Mutational analysis of a nanobody designed against a HicA family toxin

The surface covered by the binder was a largely helical face of a type II toxin-antitoxin system HicA family toxin from Nitrosomonadales, where nonpolar side chains lay among charged ones. The binder was a 118-residue nanobody (VHH). All structures and effects on binding described here came from computation, and none was measured.

Target sequence: MKYCSCKEINALVKALVREGWSFCRGGKHGKLLEPSGKIVLTVPSSPSDHRAFLNFKRDVRHVLSSLAM

Starting binder sequence: QVQLVETGGGLVQAGGSLRLSCATSGFTSDFLSMGWYRQAPGKERELVASIISGGITNYADSVKGRFTISRDNAKNTISLEMNSLKPDDTAVYYCNINDLDRPIEENWGQGTQVTVSS

Folding the sequences together gives this model.
């Protein structure tokens, strides 16, 4: 399943879904929900800016750090 | 270049135990997750157990309570302790690392066969 036109973001979302995260599409953007159901990430569909991957990676790392507390 | 080498597979009777080990080398960036997947003949590869960055562990429902994943950072190894094995656990087991910085590169080992006889 394709989650994002950015290859790097798509690969991260694929990995997270394999690990038990849930993906659903609402409106223009996808949503990723971590397994405990506490935190939602927005997944851009067709980002045009190379910085999109860096921003998404930061967001993922932030969620993972929050869950480890 | 990430390298993953699985060991510890073999033939075991139902109810028995095995310990799989994965030697990891060549990665220097933070990871998203590390873990074990398995693939039985005619089936798709499925998650068995993983360690997510930050230390949270995740298990497939079918192995919960029987399998334990652990990581030894000093030795760069990921282990899967498998207890109360069932014939349905028969599969090739693969070690996997998902690199947060280089997510397109899929990092899988060659696999190790686990066969559980009745």
């Amino acid at each position: 399943m394709k989650y994002c036109s950015c290859k790097e973001i798509n690969a991260l979302v694929k990995a997270l879904v394999r690990e038990g995260w849930s993906f659903c599409r609402g409106g223009k953007h996808g949503k990723l929900l971590e397994p405990s159901g506490k935190i939602v990430l927005t997944v851009p569909s067709s980002p045009s800016d190379h910085r999109a991957f860096l921003n998404f990676k930061r967001d993922v790392r932030h969620v993972l750090s929050s869950l480890a507390m | 270049q990430v390298q993953l080498v699985e060991t510890g597979g073999g033939l075991v009777q139902a109810g028995g135990s095995l310990r799989l080990s994965c030697a990891t080398s060549g990665f220097t960036s933070d990871f998203l997750s590390m873990g074990w997947y398995r693939q039985a003949p005619g089936k798709e590869r499925e998650l068995v157990a993983s360690i997510i960055s930050g230390g949270i562990t995740n298990y497939a429902d079918s192995v919960k309570g029987r399998f334990t994943i652990s990581r030894d950072n000093a030795k760069n190894t990921i282990s899967l302790e498998m207890n109360s094995l069932k014939p349905d656990d028969t599969a090739v087991y693969y070690c996997n690392i998902n690199d947060l910085d280089r997510p397109i590169e899929e990092n899988w080992g060659q696999g190790t066969q686990v066969t559980v006889s009745s």

Residues were numbered sequentially along each chain, without an antibody numbering scheme. Every mutation was in the binder, and each variant was built on and compared with the current lead, initially the starting design.

In I52L+I104T, the first mutation replaced CDR2 Ile52, which lay against target Leu64, and the second replaced CDR3 Ile104, which touched target Lys7 and Glu8. Were the binder to take on both, predicted binding would stay about the same, so the starting design was kept. Leu52 reached target Trp21 as well as Leu64, while the shorter Thr104 touched Ala11 in place of its former partners. The pair alone could not distinguish neutral mutations from opposing ones.

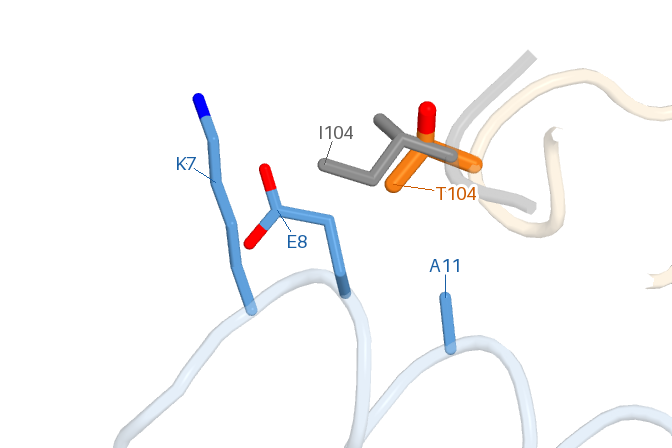
I104T beside target Lys7, Glu8 and Ala11, with the old side chain in gray, the new in orange and target residues in blue. In every panel, a dashed line is a polar contact in that particular model; the text goes by what most predictions agree on, which may be fewer bonds.

I52L was then made alone, again replacing the side chain next to target Leu64. The predicted result was an improvement, and this variant became the current lead. Leu52 kept the same partner, while binder Asp101 gained a salt bridge to target Arg61 and the hydrogen bonds around target Glu19 rearranged. Leucine branches farther from the backbone than isoleucine and may have fitted better. By inference, I104T had offset this benefit.

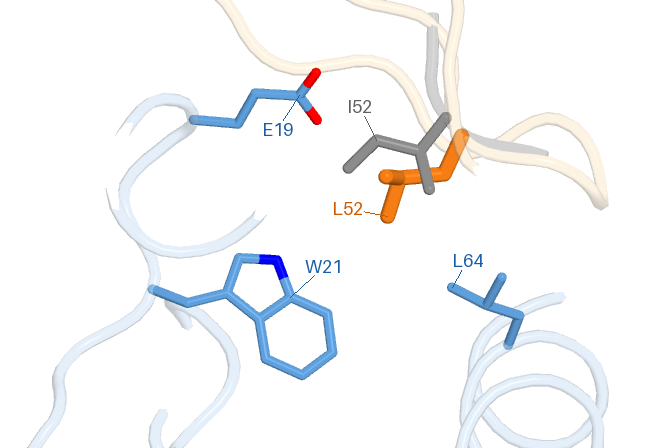
I52L with target Glu19, Trp21 and Leu64.

S53L+N98Q altered CDR2 Ser53, which only grazed target Leu64, and CDR3 Asn98, which rested on target Ala15 and hydrogen-bonded to Arg18 and Glu19. The pair was expected to raise affinity, and both mutations were carried forward. Leu53 covered target Arg61 and Leu64. Gln98 kept Ala15 and Arg18 but released Glu19, which gained hydrogen bonds from binder Ser50 and Asn58. Added nonpolar contact and a better polar arrangement were both plausible causes, and neither mutation was tested alone.

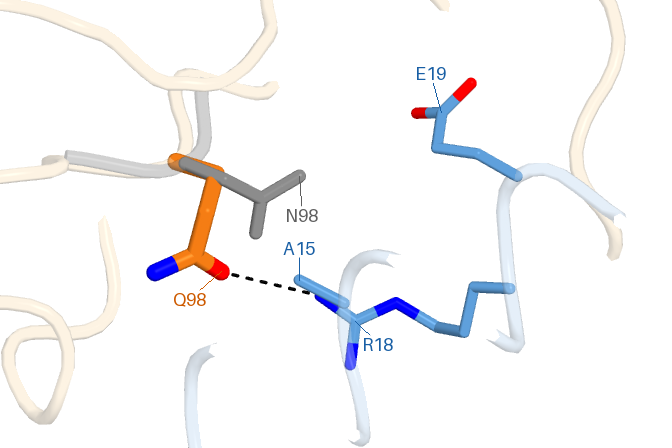
N98Q with target Ala15, Arg18 and Glu19.

S33N replaced a CDR1 serine that hydrogen-bonded to target Glu19. The variant showed poorer predicted binding and was set aside. Asn33 kept the bond and also pressed against Glu19, but binder Ser50 lost its own bond to that residue. The larger side chain may have crowded the polar groups around the glutamate.

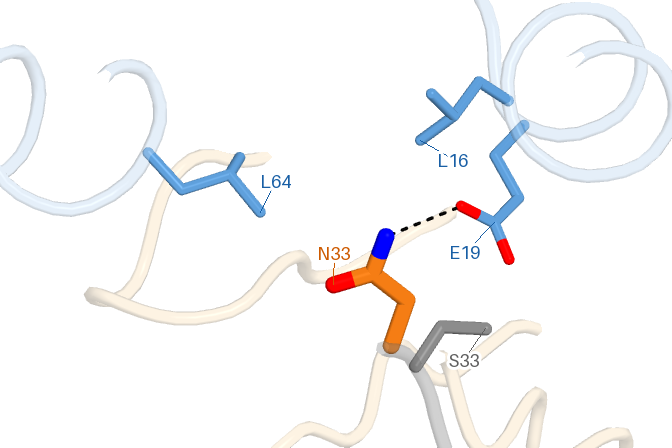
S33N with target Leu16, Glu19 and Leu64.

L53F+L100G changed CDR2 Leu53, next to target Arg61 and Leu64, and CDR3 Leu100, which touched target Leu12, Lys57 and Arg61. Against the current lead, the computed outcome was strongly negative, and the pair was rejected. No reliable binding pose emerged, so new contacts could not be assigned. Glycine may have left a cavity, or the phenyl ring may have been too bulky.

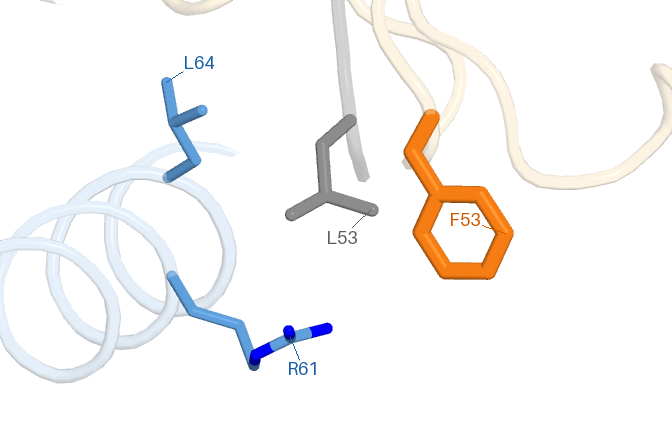
L53F, laid onto the earlier design's pose, with target Arg61 and Leu64.

S50R replaced the CDR2 serine hydrogen-bonded to target Glu19. The model expected binding to fall sharply, and serine was kept. Arg50 formed a salt bridge with Glu19 but also approached the positively charged target Arg18. Binder Gln98 lost its bond to Arg18, and Asn58 its bond to the Glu19 backbone. Repulsion and bulk probably cost more than the salt bridge returned.

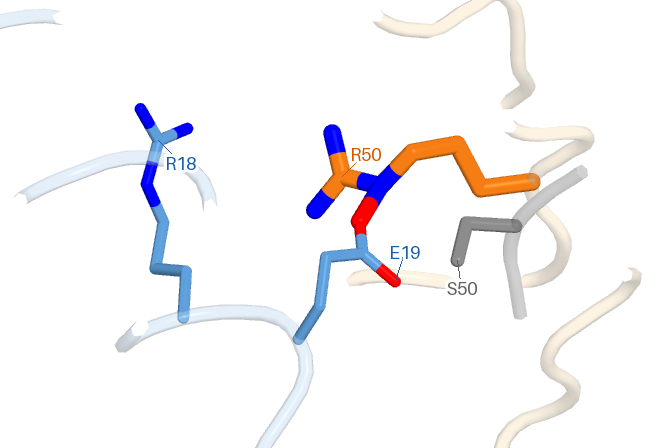
S50R with target Arg18 and Glu19.

Q98R changed the CDR3 glutamine that lay on target Ala15 and hydrogen-bonded to Arg18. Adopting it would bring a predicted loss of binding, so the current lead stood. Arg98 still touched Ala15 but replaced the hydrogen bond with a close approach of like charges. A neutral amide, able to accept a bond from target Arg18, appeared to suit this position better.

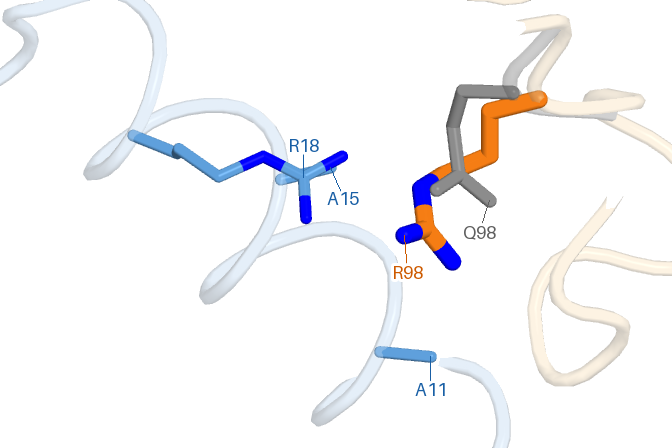
Q98R with target Ala11, Ala15 and Arg18.

L32E replaced a CDR1 leucine in contact with target Leu16. In summary, it was a large predicted setback and was dropped. Glu32 made no persistent contact with the target, and binder Ser50 and Asn58 lost hydrogen bonds to target Glu19. A carboxylate is costly to strip of water and was probably ill suited to this nonpolar patch.

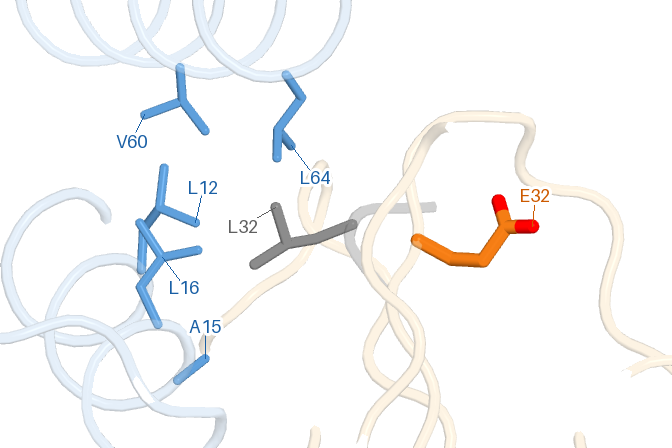
L32E with target Leu12, Ala15, Leu16, Val60 and Leu64.

S33I returned to the CDR1 serine bonded to target Glu19. It was expected to lower affinity and was not retained. Ile33 lay against the glutamate but could not hydrogen-bond to it. Since asparagine had kept the bond and also fared worse, small size seemed to matter as well as polarity.

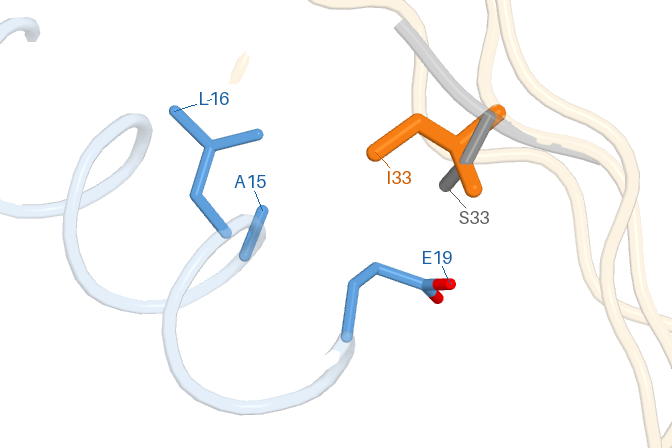
S33I with target Ala15, Leu16 and Glu19.

L100Y replaced the CDR3 leucine touching target Leu12, Lys57 and Arg61. The variant showed better predicted binding and became the current lead. Tyr100 lay against target Leu12, Leu16, Glu19 and Val60 and hydrogen-bonded to Glu19. Its ring probably filled the nonpolar space between the helices while its hydroxyl served the carboxylate. Binder Leu32 lost contact with target Leu16, and binder Phe31 settled onto target Lys57, Val60 and Arg61. That Phe31 shift had also occurred in poorer variants, so it could not by itself explain the gain.

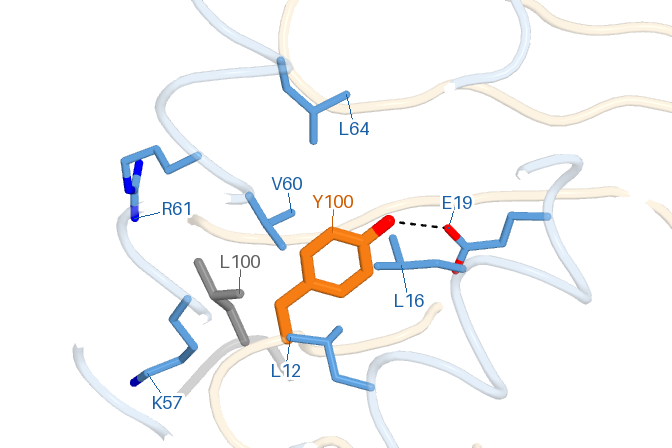
L100Y with target Leu12, Leu16, Glu19, Lys57, Val60, Arg61 and Leu64.

F31Q replaced that CDR1 phenylalanine, now lying across target Lys57, Val60 and Arg61. The computed outcome was negative relative to the current lead, which was kept. Gln31 found no lasting partner on the target. A flexible polar side chain was probably a poor substitute for a ring covering valine and the hydrocarbon stems of lysine and arginine.

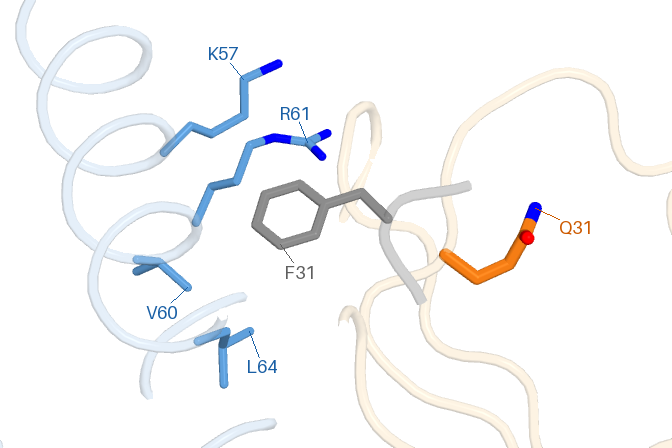
F31Q with target Lys57, Val60, Arg61 and Leu64.

Y100G removed the CDR3 side chain that touched target Leu12, Leu16 and Val60 and bonded to Glu19. The model expected binding to drop steeply, and tyrosine stayed. The complex could not be modelled with confidence. Glycine presumably emptied the center of the interface and loosened the loop, which suggested that L100G could have sufficed to undermine the earlier L53F+L100G variant.

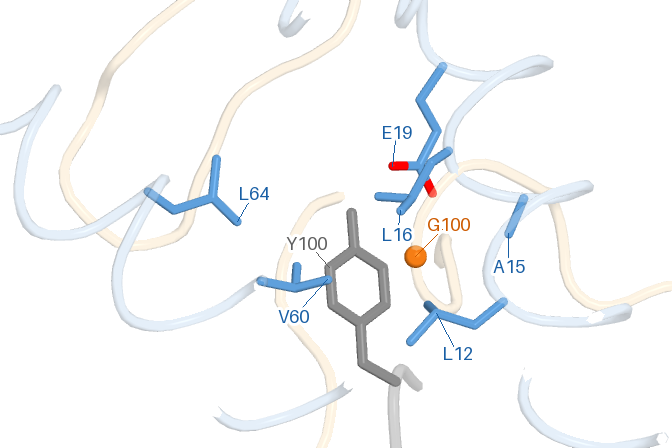
Y100G, laid onto the earlier design's pose, with target Leu12, Ala15, Leu16, Glu19, Val60 and Leu64.

P103L changed a CDR3 proline nestled among target Glu8, Ala11, Leu12 and Phe53. Were the binder to carry it, a large loss of binding would be expected, and it was discarded. Leu103 retained these partners except Glu8, but binder Phe31 and Tyr100 both lost target Val60, and Ile104 lost Ala11. The compact, rigid proline may have held the loop in a shape that seated its neighbors.

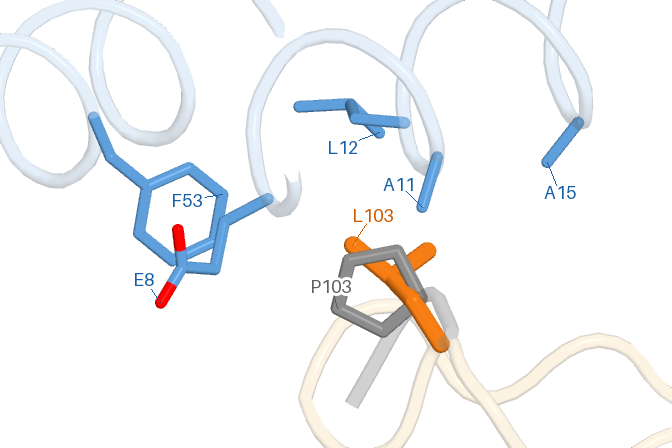
P103L with target Glu8, Ala11, Leu12, Ala15 and Phe53.

F31P again replaced the CDR1 ring covering target Lys57, Val60 and Arg61. The prediction was a setback, and phenylalanine was retained. Pro31 did not steadily engage the target, and the adjacent binder Asp30 lost its salt bridge to target Arg61. As with glutamine, loss of the aromatic surface was the likely cause, perhaps compounded by proline's restricted backbone.

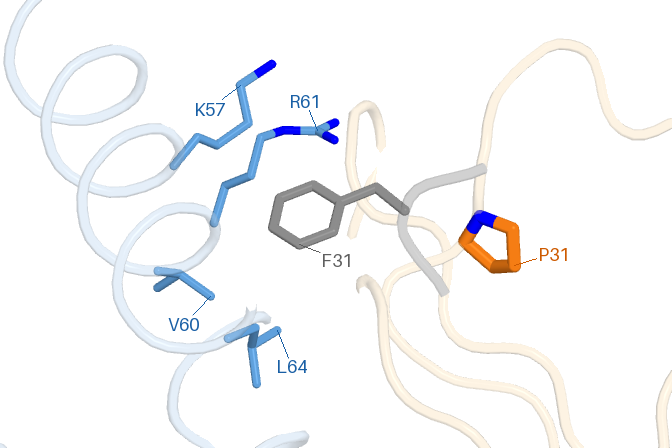
F31P with target Lys57, Val60, Arg61 and Leu64.

D101G removed the CDR3 aspartate that formed a salt bridge with target Lys57. It was expected to lower affinity greatly and was not adopted. No dependable pose was obtained. Loss of the charge pair was a likely cause, although added flexibility next to binder Tyr100 could also have contributed.

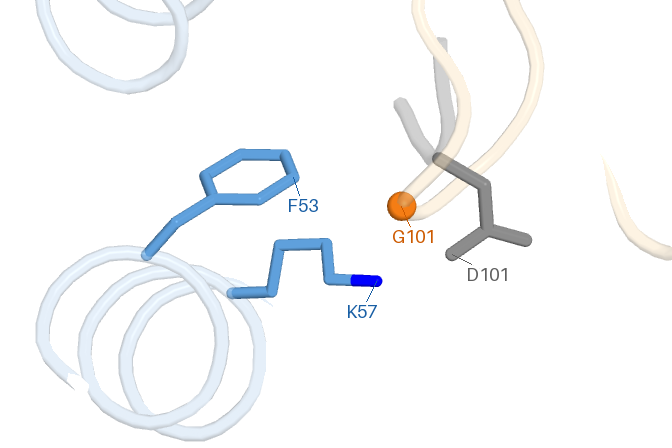
D101G, laid onto the earlier design's pose, with target Phe53 and Lys57.

D30W+I104F replaced CDR1 Asp30, paired with target Arg61, and CDR3 Ile104, which touched target Lys7 and Ala11. The variant showed much poorer predicted binding, leaving the current lead in place. Its placement on the target was too uncertain to assign contacts. Tryptophan could not keep the salt bridge, and either aromatic side chain may have been too large, but their effects were not separated.

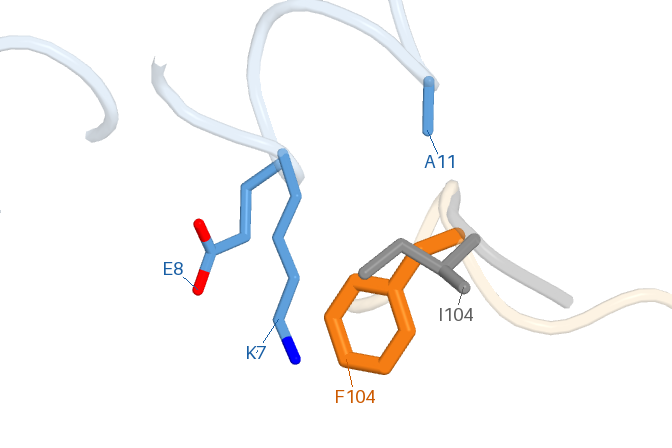
I104F with target Lys7, Glu8 and Ala11.

S33Y put an aromatic residue in place of the CDR1 serine bonded to target Glu19. Compared with the current lead, the computed outcome was strongly negative, and serine remained. Tyr33 touched target Ala15 and Glu19 and hydrogen-bonded to Arg18 instead. Binder Leu52 and Asn58 lost target Pro35, and Ser50 lost its bond to the Glu19 backbone. The ring probably pushed CDR2 away, consistent with the limited room inferred from asparagine and isoleucine.

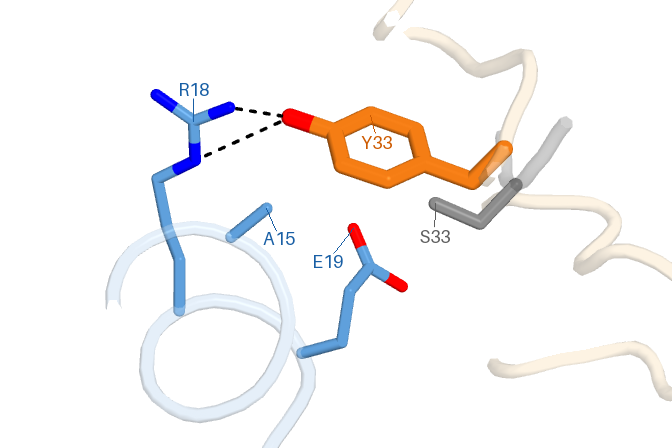
S33Y with target Ala15, Arg18 and Glu19.

N96Y+Y100W changed CDR3 Asn96, in marginal contact with target Arg18, and Tyr100, which touched target Leu12, Leu16 and Val60 and bonded to Glu19. The model expected binding to fall, and neither mutation was kept. Tyr96 hydrogen-bonded to Arg18. Trp100 kept Leu12 and Val60 but exchanged Leu16 and Glu19 for Lys57 and Arg61, while binder Phe31 lost its contacts. The larger ring may have displaced Phe31 as well as forfeiting the Glu19 bond, although a cost from N96Y could not be excluded.

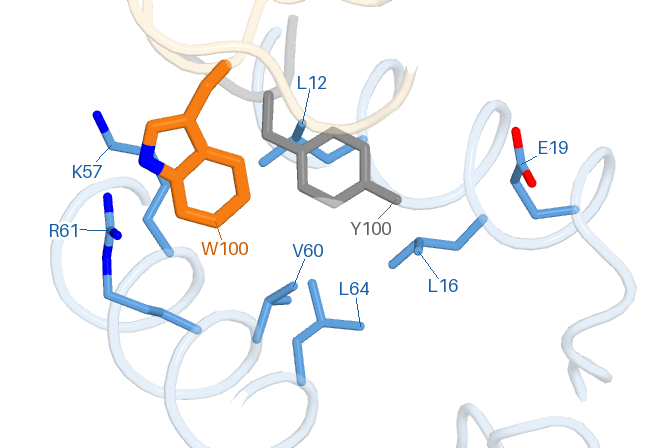
Y100W with target Leu12, Leu16, Glu19, Lys57, Val60, Arg61 and Leu64.

The best design overall carried I52L+S53L+N98Q+L100Y. It was predicted to bind far better than the starting design, with a confidently modelled interface.

Final binder sequence: QVQLVETGGGLVQAGGSLRLSCATSGFTSDFLSMGWYRQAPGKERELVASILLGGITNYADSVKGRFTISRDNAKNTISLEMNSLKPDDTAVYYCNIQDYDRPIEENWGQGTQVTVSS

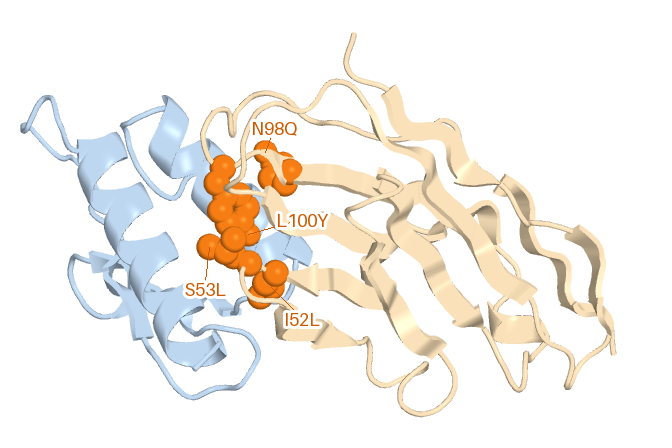
The final complex, with the target in pale blue, the binder in pale orange and side chains that differ from the start as orange spheres.

Overall, the predictions favored a binder that filled the nonpolar space between the target's helices and matched the charges around it. Tyrosine at binder position 100 covered target Leu12, Leu16 and Val60 while bonding to Glu19. It was supported by an aromatic ring at 31, a proline at 103 against target Ala11, Leu12 and Phe53, and leucine at 52 against target Leu64. Leucine at 53 and glutamine at 98 were favored as a pair. Target Glu19 was best served by small polar residues at binder positions 33 and 50, and Arg18 by a neutral amide at 98. Binder Asp101 and Asp30 complemented target Lys57 and Arg61, with more direct evidence for Asp101. The predictions disfavored positive charge near target Arg18, a carboxylate at binder position 32, larger side chains at 33, 50 or 103, loss of the ring at 31, and glycine at 100 or 101.